Researcher: The target is a Mut7-C RNAse domain-containing protein from Mesoaciditogaceae.

Target sequence: MKRFLCDNTIGKLMKKLRLLGFDAQPFDEYRNNNDRILLTRSREKWQKWPGESFLIVSNNWRDQLKEVERRYSLIQEMRPFTRCVECNTLLADVKAEEVRDRIPERVFLTVKDFKICPNCKRIYWHGTHVENIMKNFEGVFDIDKFREFTKNF

Starting minibinder: MEKKKEEELKEELYKLVKEVVYFLLEQYPDDEELQEVLRKFLENILSEDLSIEDIEKIMEDFYNIMIENYGDLNEIDYLKEEFKEIKEEYKQ

The predicted pose of the binder on its target:
Amino acid sequence: MKRFLCDNTIGKLMKKLRLLGFDAQPFDEYRNNNDRILLTRSREKWQKWPGESFLIVSNNWRDQLKEVERRYSLIQEMRPFTRCVECNTLLADVKAEEVRDRIPERVFLTVKDFKICPNCKRIYWHGTHVENIMKNFEGVFDIDKFREFTKNF
Amino acid sequence: MEKKKEEELKEELYKLVKEVVYFLLEQYPDDEELQEVLRKFLENILSEDLSIEDIEKIMEDFYNIMIENYGDLNEIDYLKEEFKEIKEEYKQ
């Protein structure tokens, strides 16, 4: 699975990559791992990066994600809902009963699967209609590949 | 009867919105932009004398803002789904 470095010019994109399950880490001027793909809107960082880098030209996250998909074929590797968007930590399954006091009652009664970040303890859930969730990414992926992905999800 | 049923629907919708939005406000205490968006939404949807159509418009505008800026909050998709389910429960 591809791993990314994201600088402060694309912070929303970093969280979207994490939502799709990718390891996406903030760029650190003093400590960076050259085996990650640098994503940046800065020509200077892009030119100076000794490893793999990609210059993002769009200024909104959806078009930025399209650029990354076109270059790196994220749809082939992505595992949505497996990673904490805030911590970059892989999520763990948790029973609804274990988090009942931290979620709304209707959510407890209607949602089947909950995940928790083992690092920051944030609780995640989603609606039961995966197609609605994936609609947020409509137009990012090739329509035929996207349909095949959602069938198997 | 219809008016009483409409008021019950509104109360159920308000309860759903408050519970989910307060959860999000608590989960992301340091995101000032998100805090402002969520609180403004609450102010709008909890206004007095809203029709169901007014509530639906406010919800739709909110969903569009969240999808564009915060599409990583899957709890918003849950809110959208359950909002629809509650409305369907009150249809006859």

Modeller: All structures and binding outcomes here are computed predictions, not measurements.

Researcher: Does the binder bind better with glutamate in place of Gln27 and isoleucine in place of Tyr70?

Modeller: No, it is predicted to be far worse, so the starting design stays. Gln27, in the binder's first helix, lies against target Arg122 and hydrogen-bonds to the backbone of Ile123, while loop residue Tyr70 only grazes target Lys16. The variant cannot be placed reliably, leaving the cause uncertain.

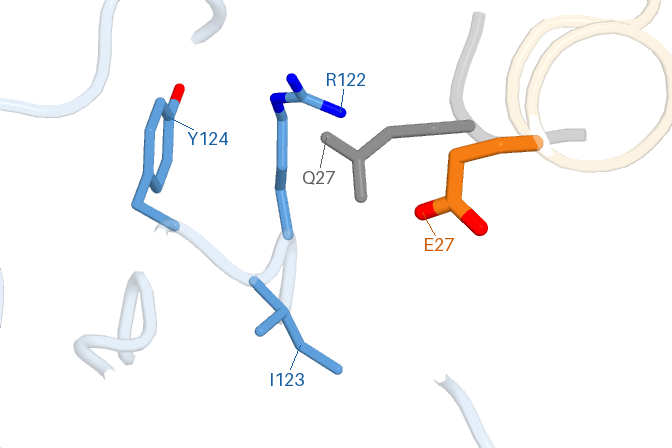
Glutamate in place of Gln27 near target Arg122, Ile123 and Tyr124, with the old side chain gray, the new one orange and target residues blue. Throughout, dashed lines are the polar contacts of just the one model drawn; the discussion ignores those that don't recur across predictions.

Researcher: How do serine in place of Ile67 and glycine in place of Asn74 affect recognition?

Modeller: Predicted recognition improves greatly, making this the best design so far. Position 67, in the third helix, has little target contact either way. In the fourth helix, Asn74 rests on target Phe81 and His126, whereas glycine just brushes Trp125, His126, Gly127 and Ile133. Removing the side chain may let the helix settle more comfortably, but either mutation could be responsible.

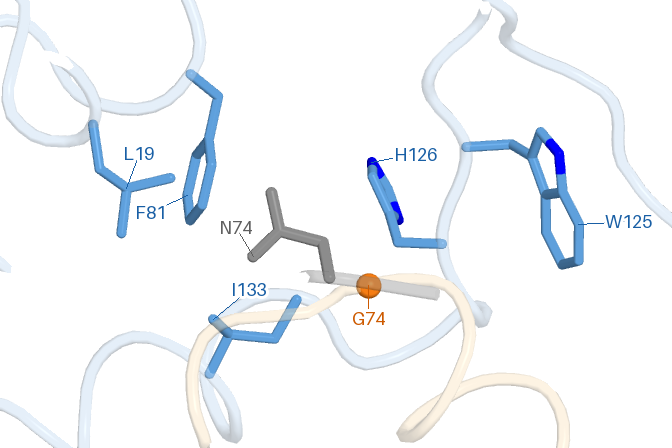
Glycine in place of Asn74, with target Phe81, Trp125, His126 and Ile133.

Researcher: Do arginine in place of Tyr78 and aspartate in place of Glu82 weaken or strengthen binding?

Modeller: They weaken predicted binding severely and are dropped. In the fourth helix, Tyr78 nestles against target Val107, Val111 and Trp125 and hydrogen-bonds to Thr110, while Glu82 forms a salt bridge with Arg106. No dependable complex emerges for the variant. Arginine probably suits that largely nonpolar patch poorly, and aspartate has less reach.

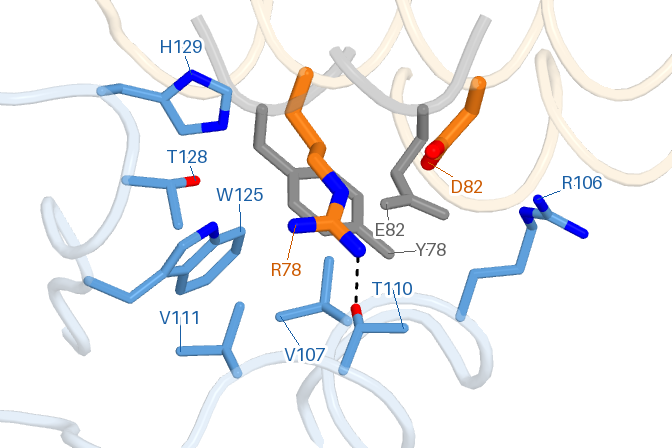
Arginine in place of Tyr78 and aspartate in place of Glu82, with target Arg106, Val107, Thr110, Val111 and Trp125.

Researcher: Do histidine in place of Glu75 and glutamine in place of Glu82 push affinity up or down?

Modeller: Up, in the prediction, and this becomes the best design so far. Like the glutamate, His75 in the fourth helix contacts target Trp125, but it adds packing against Tyr124 and a hydrogen bond to the Ile123 backbone. A polar ring plausibly suits this aromatic strand edge. Gln82 trades the salt bridge with target Arg106 for a hydrogen bond, so a charge there appears dispensable.

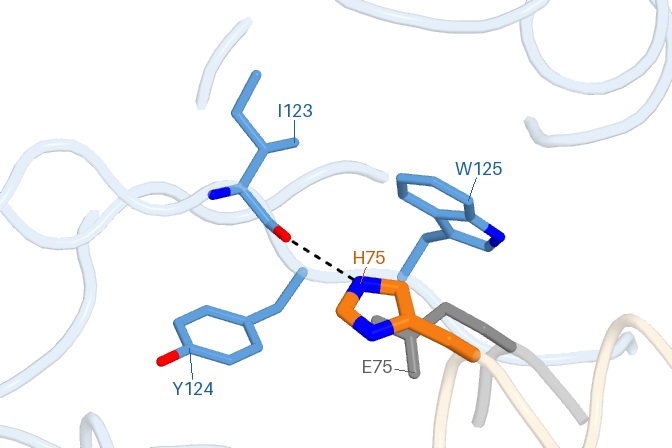
Histidine in place of Glu75, with target Ile123, Tyr124 and Trp125.

Researcher: Is binding better with asparagine in place of Tyr70 and proline in place of Asp72?

Modeller: Yes, it is predicted to be better, and both join the best design so far. Tyr70 hydrogen-bonds to target Lys16 through its backbone. Asn70 fits against Lys15 and Lys16, with hydrogen bonds to Lys16 and the Lys12 backbone. Pro72 gives up the aspartate's contact with target Tyr124 but may stiffen the binder's loop. Their contributions cannot be separated.

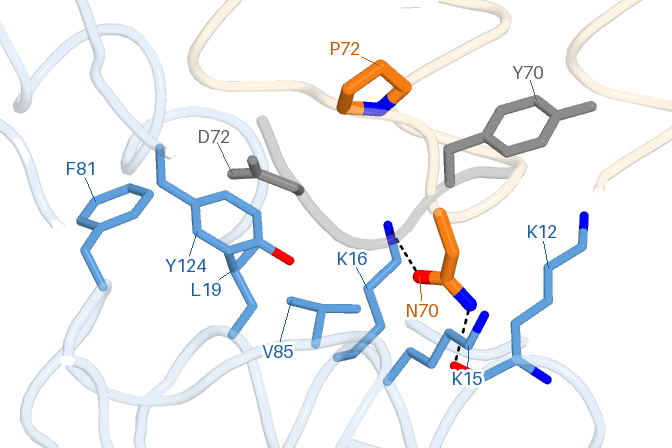
Asparagine in place of Tyr70 and proline in place of Asp72, with target Lys12, Lys15, Lys16 and Tyr124.

Researcher: What happens to recognition with asparagine in place of both Leu73 and Tyr78?

Modeller: Recognition suffers in the model, so neither is kept. Leu73, early in the fourth helix, touches target Ile133, while Asn73 meets Leu19 instead. Asn78 hydrogen-bonds to target Trp125 but loses Val107, Val111 and Thr110. Small polar side chains probably cover these hydrophobic surfaces too thinly.

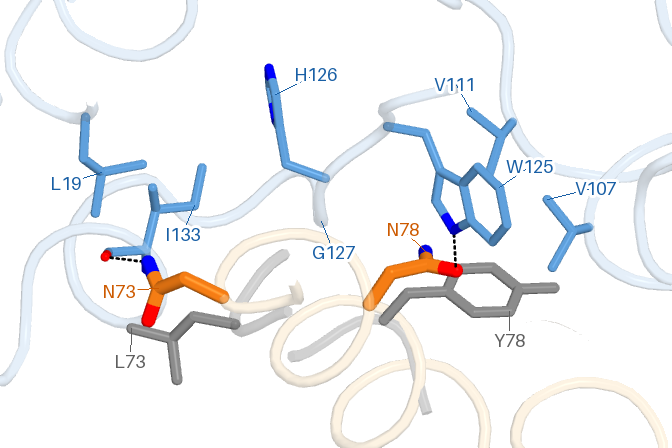
Asparagine in place of Leu73 and Tyr78, with target Leu19, Val107, Val111, Trp125 and Ile133.

Researcher: Is binding weaker or stronger with arginine in place of Glu12 and glutamine in place of Tyr78?

Modeller: It is predicted to be much weaker, and the pair is discarded. Glu12, in the binder's first helix, forms a salt bridge with target Arg106, which an arginine would be expected to repel. Glutamine also removes the ring at 78. With no trustworthy arrangement for the variant, both explanations remain inferences.

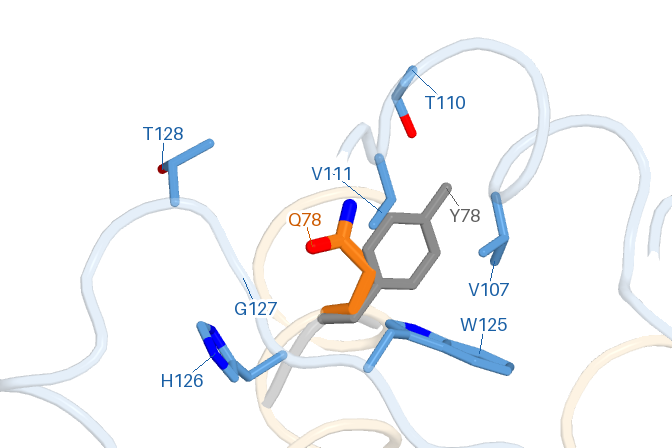
Glutamine in place of Tyr78, with target Val107, Thr110, Val111 and Trp125.

Researcher: Which way does affinity move with leucine in place of Tyr78 and glutamate in place of Ile86?

Modeller: Computed affinity falls sharply, so the best design so far stands. Leucine still touches target Val107, Val111 and Trp125, but loses His126 and the tyrosine's hydrogen bonds to Thr110 and the Arg106 backbone. Further along that helix, Glu86 replaces packing against target Arg106 with a salt bridge, which evidently does not rescue the pair.

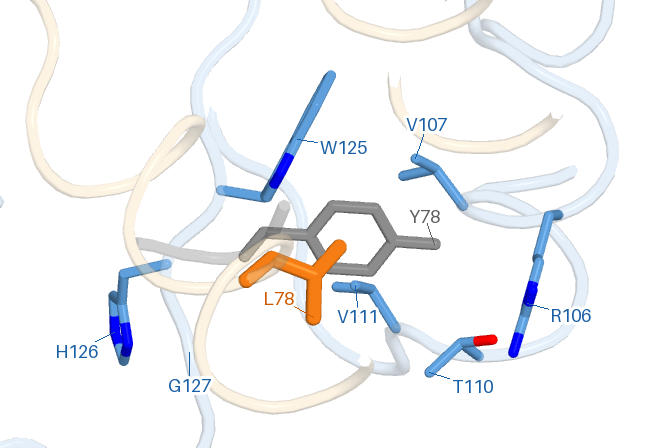
Leucine in place of Tyr78, with target Arg106, Val107, Thr110, Val111 and Trp125.

Researcher: Does the binder do better with aspartate in place of Asn70 and leucine in place of Ile86?

Modeller: No, predicted binding is worse, and neither carries forward. Asp70 gains a salt bridge with target Lys16 but loses the hydrogen bond to the Lys12 backbone, perhaps because it lacks asparagine's amide donor. Leu86 leans on target Arg106 as isoleucine does, though a subtler cost there is possible.

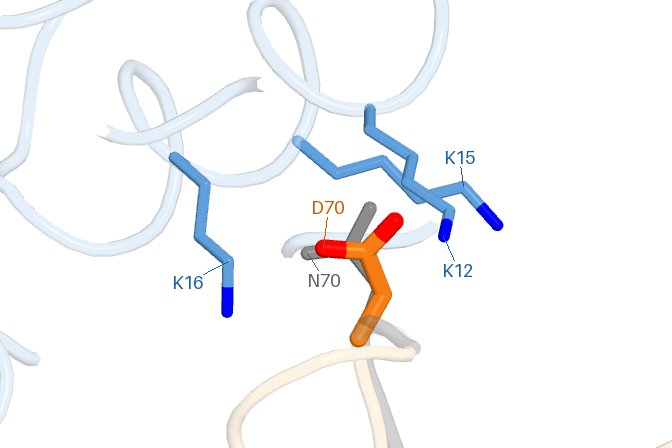
Aspartate in place of Asn70, with target Lys12, Lys15 and Lys16.

Researcher: How does recognition respond to tryptophan in place of Tyr63 and asparagine in place of Gln82?

Modeller: Modelled recognition declines, so both are left out. Tyr63, in the third helix, touches and hydrogen-bonds to target Asn136, whereas tryptophan contacts Ile133 instead. Asn82 keeps the hydrogen bond to target Arg106 but no longer reaches Thr110. The missing hydroxyl, the shorter amide or both may matter.

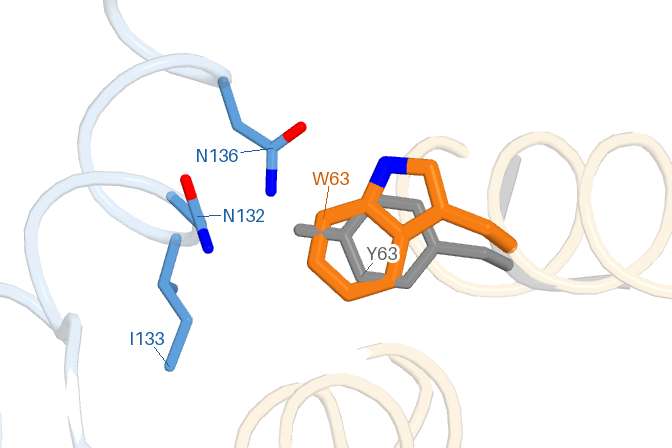
Tryptophan in place of Tyr63, with target Asn132, Ile133 and Asn136.

Researcher: Do valine in place of Glu19 and asparagine in place of Gln27 strengthen or weaken binding?

Modeller: They weaken it greatly in the prediction and are rejected. Position 19, in the first helix, meets target Pro104 either way. Asn27 only skims target Arg102 and Arg122 and loses the hydrogen bonds to Arg122 and Ile123, suggesting that it is too short. Binder Glu12 also loses its salt bridge with target Arg106.

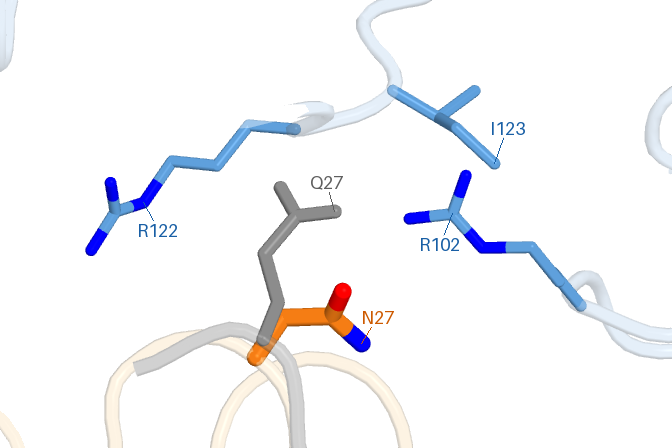
Asparagine in place of Gln27, with target Arg102, Arg122 and Ile123.

Researcher: Does affinity rise or fall with arginine in place of Gln27 and methionine in place of Gln82?

Modeller: Predicted affinity falls steeply, and neither is retained. The variant finds no convincing position on the target. Arg27 would bring positive charge near target Arg102 and Arg122, and methionine cannot reproduce the glutamine's hydrogen bond to Arg106. Either might be the cause.

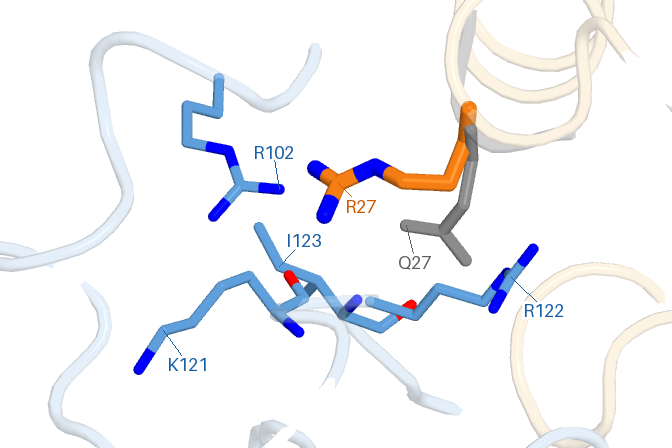
Arginine in place of Gln27, laid onto the earlier design's pose, with target Arg102, Lys121, Arg122 and Ile123.

Researcher: Is the target bound better with serine in place of Leu73 and glutamate in place of Tyr78?

Modeller: No, far worse by prediction, so these are set aside. The binder shifts on the target. Ser73 contacts target Tyr124 rather than Ile133, and Glu78 keeps Trp125 but leaves Val107, Val111 and Thr110, hydrogen-bonding to His129 instead. Losing hydrophobic anchors plausibly lets the binder slide.

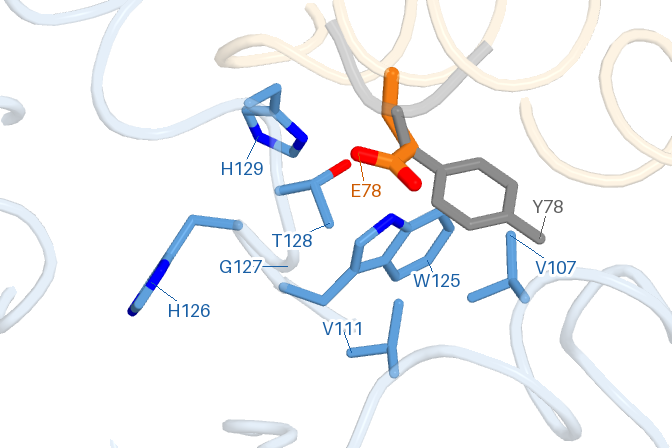
Glutamate in place of Tyr78, with target Val107, Val111, Trp125 and His129.

Researcher: What do aspartate in place of Asn69 and glutamine in place of Glu81 do to recognition?

Modeller: Predicted recognition worsens, and the best design so far is unchanged. Asn69, at the end of the third helix, hydrogen-bonds to target Lys12, while aspartate merely brushes Lys16. Gln81, in the fourth helix, preserves the hydrogen bonds to target Thr128 but packs less against it. The lost Lys12 bond may contribute, though this trial does not isolate it.

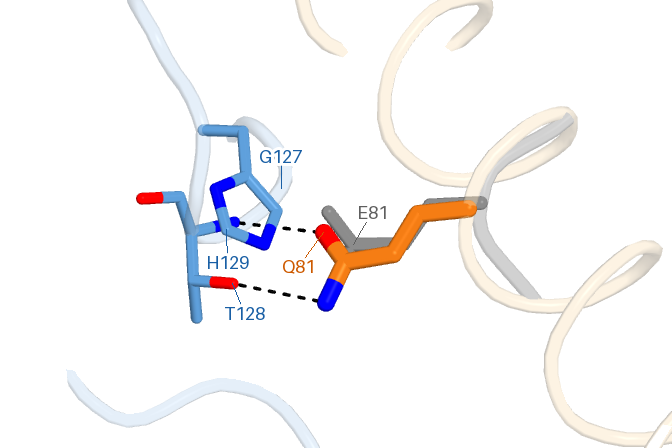
Glutamine in place of Glu81, with target Gly127, Thr128 and His129.

Researcher: Do glutamate in place of Asp61 and glutamine in place of Asp77 weaken or strengthen binding?

Modeller: Neither; predicted binding holds about steady, and they are not adopted. Position 61, in the third helix, has no lasting target contact either way. Gln77, in the fourth, keeps the contact with target Ile133 and the hydrogen bond to the Gly127 backbone, and adds another to the His129 backbone. The extra bonding brings no evident gain.

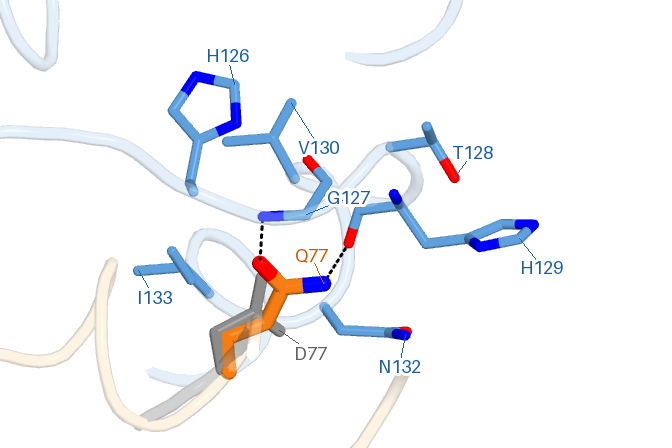
Glutamine in place of Asp77, with target Gly127, His129 and Ile133.

Researcher: Do isoleucine in place of Leu16 and leucine in place of Tyr78 send affinity up or down?

Modeller: A long way down, the model predicts, so both are dropped. Position 16, in the binder's first helix, rests against target Arg106 with either side chain. Leu78 again keeps hydrophobic contacts but loses the hydrogen bonds to target Thr110 and Arg106. Two poor trials sharing this mutation suggest that hydrophobicity alone is insufficient here.

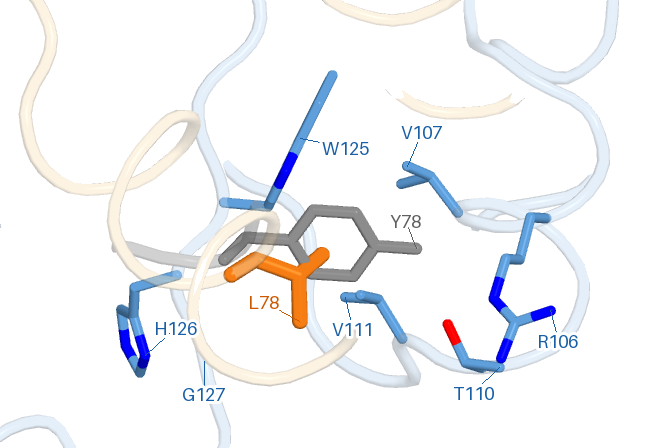
Leucine in place of Tyr78, with target Arg106, Val107, Thr110, Val111 and Trp125.

Researcher: Does binding improve with glutamate in place of Gln27 and threonine in place of His75?

Modeller: No, it is predicted to be far worse, and neither is taken up. Glu27 forms a salt bridge with target Arg102 and still hydrogen-bonds to Ile123, but loses Arg122. Thr75 touches only target Trp125, giving up Tyr124 and the Ile123 hydrogen bond. The new charge pair seems not to offset this looser hold on the strand.

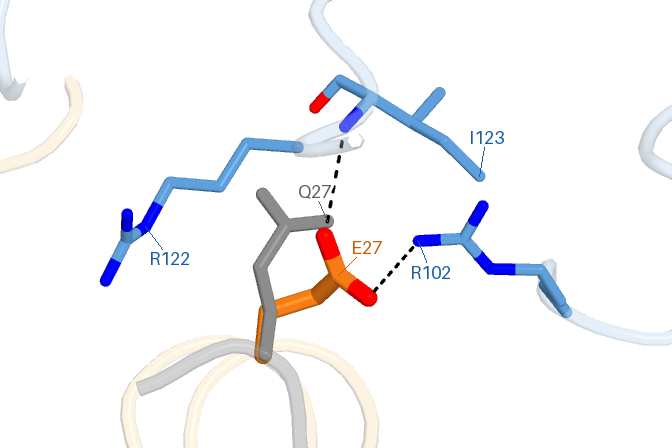
Glutamate in place of Gln27, with target Arg102, Arg122 and Ile123.

Researcher: Which design is best overall?

Modeller: The one from the fifth trial, carrying Ser67, Asn70, Pro72, Gly74, His75 and Gln82. It is predicted to bind far better than the starting design, with a confidently modelled interface.

Final sequence: MEKKKEEELKEELYKLVKEVVYFLLEQYPDDEELQEVLRKFLENILSEDLSIEDIEKIMEDFYNIMSENNGPLGHIDYLKEQFKEIKEEYKQ

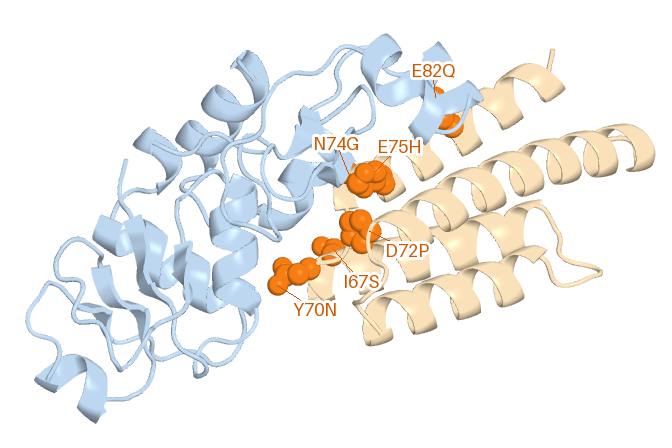
The whole final complex, with the target pale blue, the binder pale orange and side chains that differ from the start as orange spheres.

Researcher: What does this target want from a binder?

Modeller: The predictions favor tyrosine at binder position 78, offering a ring to target Val107, Val111 and Trp125 and a hydroxyl for hydrogen bonding near Thr110. They favor glutamine at 27 and histidine at 75 along the target strand from Arg122 to Tyr124. Every trial replacing Tyr78 or Gln27 fares worse, although always with a second mutation.

Target Arg106 is surrounded by binder Glu12, Leu16, Gln82 and Ile86, which combine charge, hydrogen bonding and nonpolar packing. Neutral amides at binder 69 and 70 suit target Lys12 and Lys16, while binder Tyr63 and Leu73 meet target Asn136 and Ile133. Glycine at 74 and proline at 72 belong to favored pairs and may help through shape.

The predictions argue against shortening the amides at 27 and 82, placing positive charge near the target's arginines, and trading well-fitted packing or hydrogen bonds for a new salt bridge.